A nanobody against a bacterial single-stranded DNA-binding protein

Our starting design is a nanobody that sits against the strands of a bacterial single-stranded DNA-binding protein, using mainly its CDR2 and the nearby framework. Every structure here is computed, and each verdict rests on a predicted interface score, with no affinity measured.

The target sequence is: MNKVILMGRLTKKPEVKYTQQNVAVARYTLAVARRFQQKGQSEVDFINCITFGKSAEFAQKYLNKGKQIAIVGKIQVRSWENENSQKQWSTEVIVEEQYFADSKVNETEGNSFNTVEQSDDDLPF

The starting nanobody is: QVQLVESGGGLVQVGGSLRLSCVVSGSVSGIKVIGWYRQAPGKRREMVADIEGDGLPLYAGSVKGRFTISRDNAKKTSYLQMNNVKPEDTGVYYCRLEAPRTYWGQGTQVTVSS

The predicted pose of the binder on its target:
Amino acid sequence: MNKVILMGRLTKKPEVKYTQQNVAVARYTLAVARRFQQKGQSEVDFINCITFGKSAEFAQKYLNKGKQIAIVGKIQVRSWENENSQKQWSTEVIVEEQYFADSKVNETEGNSFNTVEQSDDDLPF
Amino acid sequence: QVQLVESGGGLVQVGGSLRLSCVVSGSVSGIKVIGWYRQAPGKRREMVADIEGDGLPLYAGSVKGRFTISRDNAKKTSYLQMNNVKPEDTGVYYCRLEAPRTYWGQGTQVTVSS
Repeated sequence: MNKVILMGRLTKKPEVKYTQQNVAVARYTLAVARRFQQKGQSEVDFINCITFGKSAEFAQKYLNKGKQIAIVGKIQVRSWENENSQKQWSTEVIVEEQYFADSKVNETEGNSFNTVEQSDDDLPF
Repeated sequence: QVQLVESGGGLVQVGGSLRLSCVVSGSVSGIKVIGWYRQAPGKRREMVADIEGDGLPLYAGSVKGRFTISRDNAKKTSYLQMNNVKPEDTGVYYCRLEAPRTYWGQGTQVTVSS
């Protein structure tokens, strides 16, 4: 089981690119507040997110810097070795579901956000 | 030292095709990203296409379906095939490499004439 649930604010407008098959790919970073804060220390985690297809189109169309959203997704970790034979790690959240979380939306009336699905059988990369 | 040398730029008619090449010279290991950017006069440099690691090629919306990026690891060369070019494709095209530092080529001019 690999599931992640996050709520945070976008640090900038999503970066959108396309595959050769014209499938949208969106990348953004969420600033996620920490529950316990210490004086003089960072209060926020910056979480790298990637999403595909209809979810990427949603991000392109509706998300901007400072927008608060909740996401459901999964963690993907890659590893590779640098020039010194040291193992390096890259972690991203693959976003499967996106929800507005601002104060003006108590409940999403349209279901397109809640039911946006990516093809589980074929990743665009 | 690492150097990127672009070639293949020039004049091309609207709807035509052009192939750009970028040869990486010097000792490079751990290539994370290789890609192409462009800059039109008075505009900011923008991403055109890139390949991260062994992942799928990705493209800017303005060129999707028309441009194809590829690479030949044996020759340490990246290619940008530009098809069905439009006037807005005019600009200086830069090769970009991240390994792990960022390296840029000097650029090659592409001019699309109507």

Numbering runs sequentially along each chain and follows no antibody scheme. In CDR2, D50 and E52 form salt bridges with the target's K17 and R27, and L58 lies against target K17, T19 and V25. Its neighbor Y59 shares a backbone hydrogen bond with target Y18 and packs against that residue, T19 and Q20. From the framework, M47 meets target K17, and K64 meets target Y18 and N22. In CDR1, S29 rests on the target's loop residue E83. This design is our first running best.

1. We begin with Y59P in CDR2, which is far inferior by the score. Tyrosine supplies both packing and a backbone hydrogen bond to target Y18, whereas the proline variant cannot be placed with confidence. Proline has no amide hydrogen and restricts the backbone, so it probably disrupts this pairing of main chains. We keep Y59.

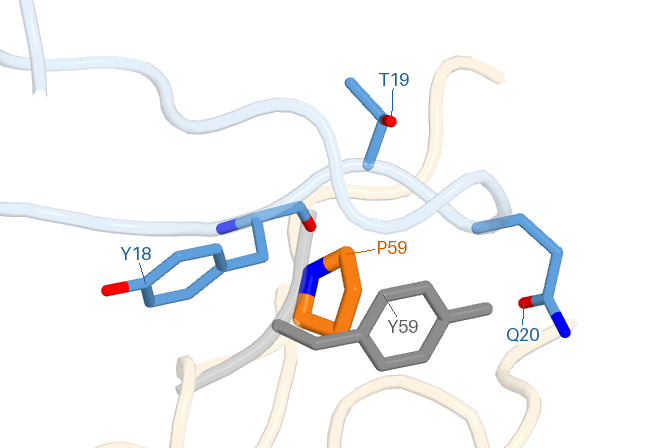
Y59P, laid onto the earlier pose beside target Y18, T19 and Q20, with the old side chain gray, the new one orange and target residues blue. The close-ups each come from a single predicted structure, whose polar contacts are dashed; the discussion ignores those that don't recur across predictions.

2. G53F, also in CDR2, is predicted to be beneficial. Glycine makes no lasting contact, but phenylalanine lies against target R78, S79 and W80, and the binder's D54 gains a salt bridge with R78. An aromatic ring plausibly suits the flat faces of arginine and tryptophan. This variant becomes the running best.

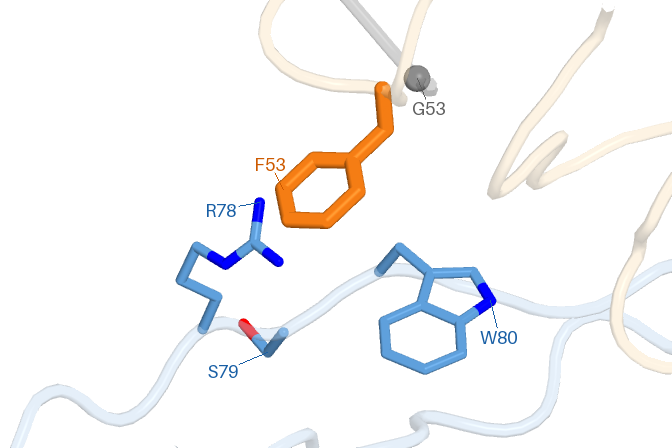
G53F with target R78, S79 and W80.

3. Next comes Y59H, and its predicted effect is neutral. Histidine keeps the backbone bond to target Y18 and the packing on Q20. It gives up T19 but adds a hydrogen bond to the Y18 backbone, while the binder's T68 reaches Q20. These changes seem to balance, and the running best stands.

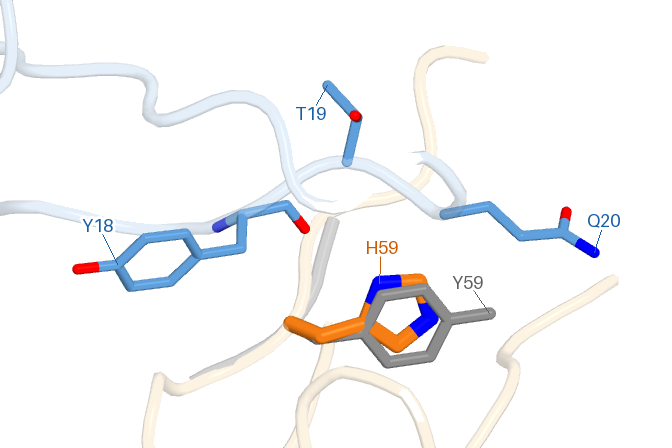
Y59H with target Y18, T19 and Q20.

4. Pairing K32L in CDR1 with Y59H gives a design far inferior by the score. In the running best, K32 lies on target W80 and Y59 pairs with target Y18; with both mutations, no reliable pose emerges. Since Y59H alone is neutral, suspicion falls on K32L or on the combination. Neither is kept.

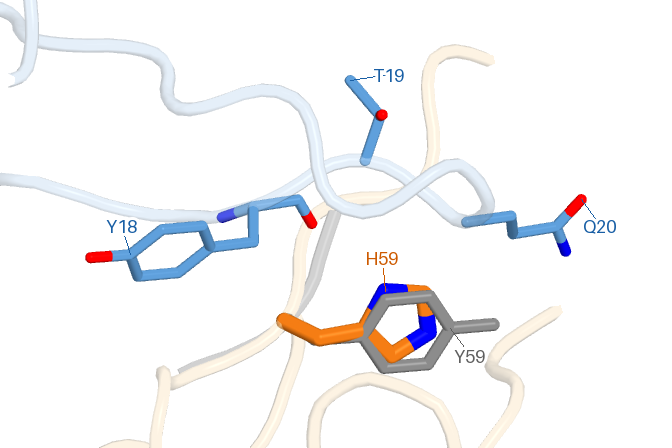
Y59H, from the K32L and Y59H variant, with target Y18, T19 and Q20.

5. K32L by itself is predicted to be deleterious, though less so than the pair. Leucine still packs on target W80, so the contacts do not explain the drop. Perhaps lysine's reach or positive charge suits the tryptophan ring better. K32 stays.

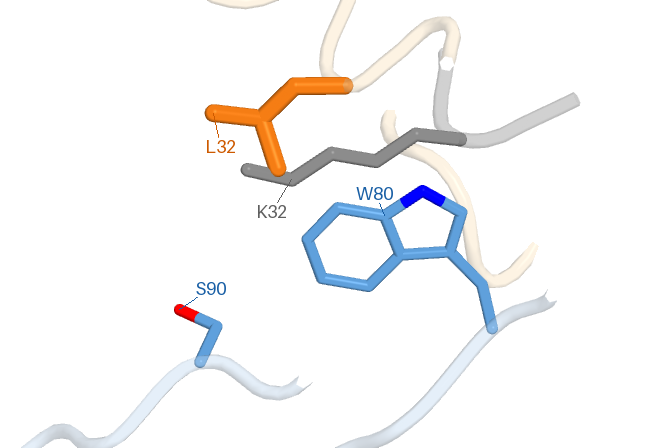
K32L with target W80 and S90.

6. In CDR3, Y103K leaves the score essentially level. Neither tyrosine nor lysine holds a consistent contact with the target at this stage, which may be why the swap matters so little. We retain tyrosine.

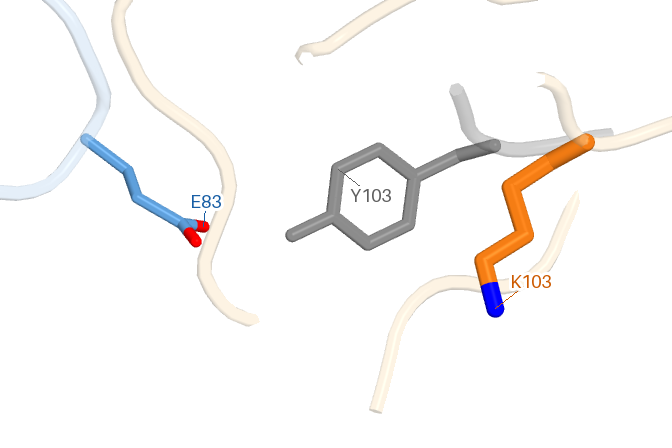
Y103K with target E83.

7. G30S, in CDR1, is predicted to be neutral. Glycine's backbone hydrogen bond with target E81 gives way to serine packing on target N82. One contact apparently substitutes for the other, and the running best is unchanged.

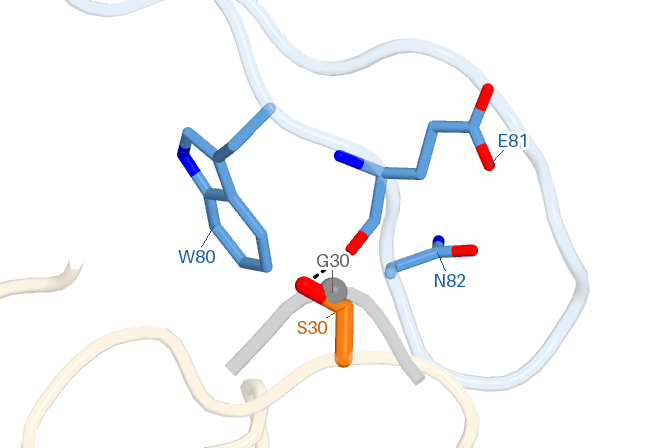
G30S with target W80, E81 and N82.

8. S27L and I31P, made together in CDR1, are neither superior nor inferior by the score. Neither original residue steadily engages the target. Leucine only grazes target E83 and proline finds no partner, so both positions appear peripheral. We drop the pair.

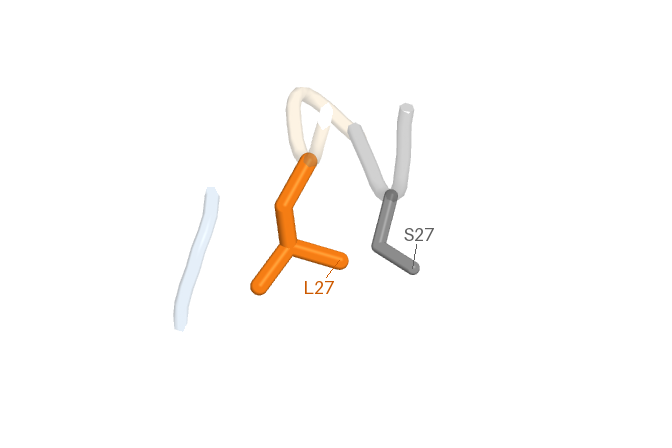
S27L, with no target residue close enough to draw.

9. This round combines A99S and P100S in CDR3, and the result is superior by the score. Before, A99 just brushes target E83 and P100 has no regular contact. Now S99 hydrogen-bonds to both the side chain and backbone of E83. S100 bonds to E83 through its own side chain and backbone, and also packs on target N82. Small hydroxyl groups suit an exposed carboxylate, and removing proline frees a backbone amide. We cannot divide the credit, and both serines enter the running best.

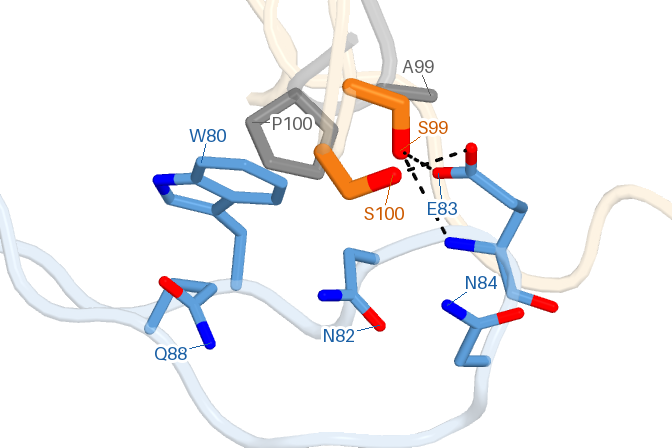
A99S and P100S with target W80, N82, E83, N84 and Q88.

10. E52L with Y59H, both in CDR2, is predicted to be strongly deleterious. In the running best, E52 bridges target R27 and R78, and Y59 has a hydrogen bond to target Q20 alongside its bond to Y18. The variant has no dependable pose. Putting an uncharged, greasy side chain between two arginines is the likely problem, although E52L is not tested alone. We discard both.

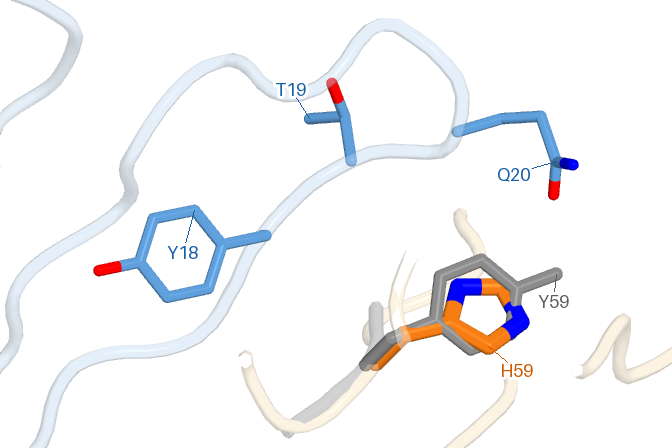
Y59H, from the E52L and Y59H variant laid onto the earlier pose, with target Y18, T19 and Q20.

11. Y59H alone, now with the two serines present, comes out neutral by the score. Histidine again keeps the main-chain pairing and adds a bond to the target's Y18 backbone, and binder T68 meets target Q20. Lost are tyrosine's packing on target T19, its hydrogen bond to Q20, and S99's bond to the target's E83 backbone. We keep Y59, and the result strengthens our suspicion of E52L.

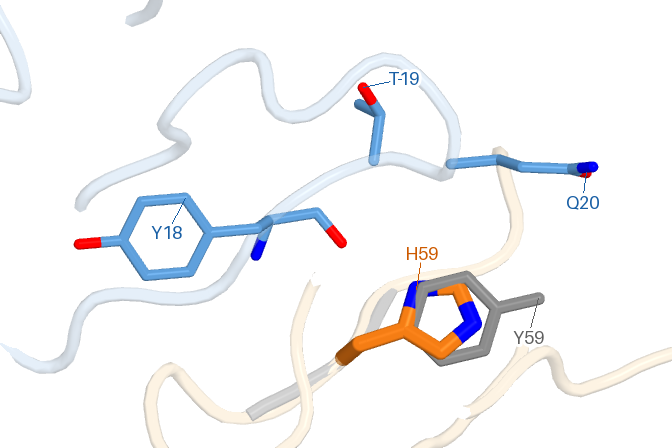
Y59H with target Y18, T19 and Q20.

12. With I31V in CDR1 and S99P in CDR3, the design is inferior by the score. Isoleucine's faint contact with target E81 disappears, and proline merely packs on target E83 where serine makes hydrogen bonds. Losing those bonds is the more plausible cause, but the mutations are not separated. Neither is carried forward.

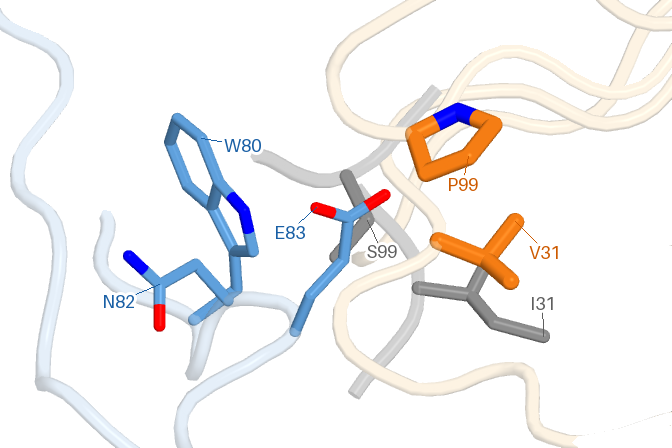
S99P and I31V with target W80, N82 and E83.

13. V28P in CDR1 plus Y59E in CDR2 is predicted to be neutral. Position 28 only skims target E83 as either residue. Glutamate loses tyrosine's contacts with target T19 and Q20 yet preserves the backbone bond with Y18, and binder D50 gains packing on target K17. This suggests that the main chain matters more than the ring at position 59. The running best holds.

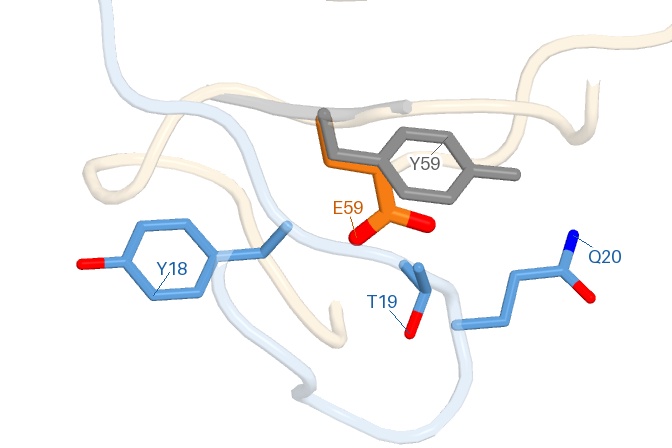
Y59E, from the V28P and Y59E variant, with target Y18, T19 and Q20.

14. E52D and Y59P together in CDR2 are far inferior by the score. The prediction no longer settles on a pose, so we cannot trace the salt bridges to target R27 and R78 or the pairing with Y18. Aspartate keeps the charge with a shorter reach, but Y59P alone has a similar effect in round 1, so E52D cannot be judged. Both are set aside.

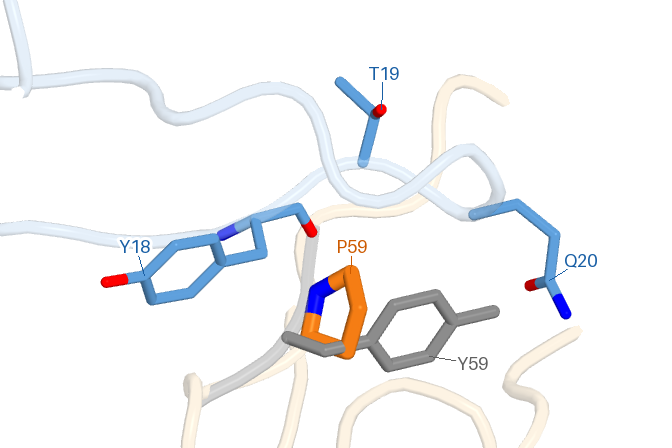
Y59P, from the E52D and Y59P variant laid onto the earlier pose, with target Y18, T19 and Q20.

15. For P57A in CDR2, the predicted effect is beneficial. Proline and alanine alike make only glancing contact with target Y18, T19 and Q20, so local contacts do not account for the gain. Farther away, V28 and S29 gain packing on target E83 and S85, respectively, while S100 loses its packing on target N82. A less constrained CDR2 may let the nanobody settle differently. A57 joins the running best.

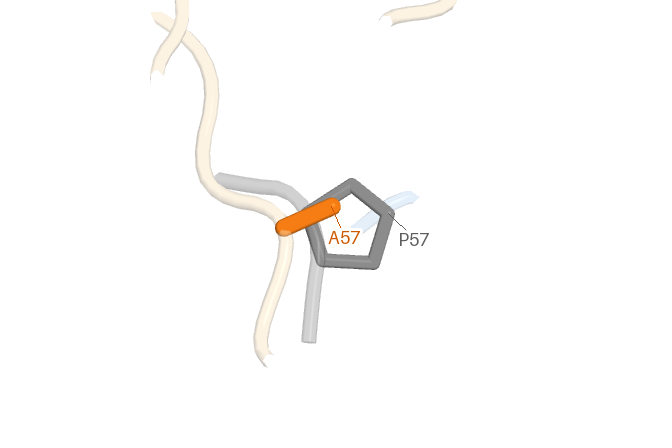
P57A, with no target residue close enough to draw.

16. On this background, Y59H is about equal to the running best by the score. Histidine keeps the pairing with target Y18 and trades the T19 packing and Q20 hydrogen bond for another bond to the Y18 backbone. The binder's G65 gains a backbone bond to target N22, and S100 packs on target E83. Meanwhile, V28 loses its contact with E83, and S29 its packing and hydrogen bond with target S85. Tyrosine stays.

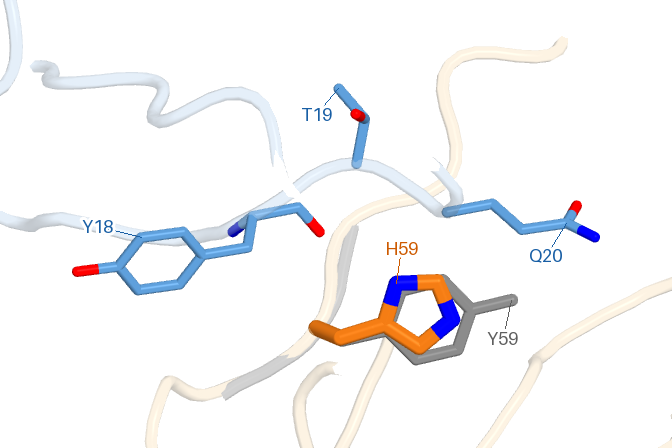
Y59H with target Y18, T19 and Q20.

The overall best is the design from round 15, carrying G53F, P57A, A99S and P100S. It is far superior to the start by the score, and its interface is predicted with confidence.

Its sequence is: QVQLVESGGGLVQVGGSLRLSCVVSGSVSGIKVIGWYRQAPGKRREMVADIEFDGLALYAGSVKGRFTISRDNAKKTSYLQMNNVKPEDTGVYYCRLESSRTYWGQGTQVTVSS

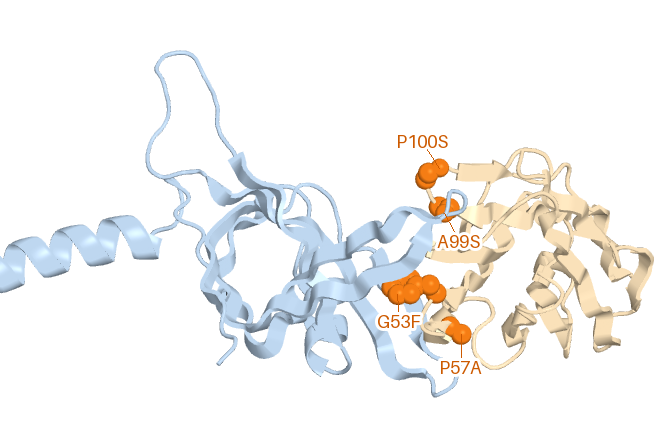
The whole final complex, with the target pale blue, the binder pale orange and side chains that differ from the start as orange spheres.

So what does this target want? Along its K17 to Q20 stretch, the predictions favor a binder backbone that can pair with Y18. Binder position 59 tolerates tyrosine, histidine and, in one double mutant, glutamate. Nearby, alanine is preferred to proline at 57. The binder's M47, L58 and K64 pack on this region throughout, though none is varied.

Facing the target's K17, R27 and R78, the favored model places acidic residues at binder positions 50, 52 and 54. Around target W80, the predictions favor an aromatic ring at 53 and lysine over leucine at 32. At target E83, they favor small hydrogen-bond donors, here the paired serines at 99 and 100, with further contacts from CDR1, V2 and Y103.

Above all, the predictions argue against proline at binder position 59. More tentatively, since these mutations appear only in pairs, they argue against removing the charge at 52 or putting proline at 99.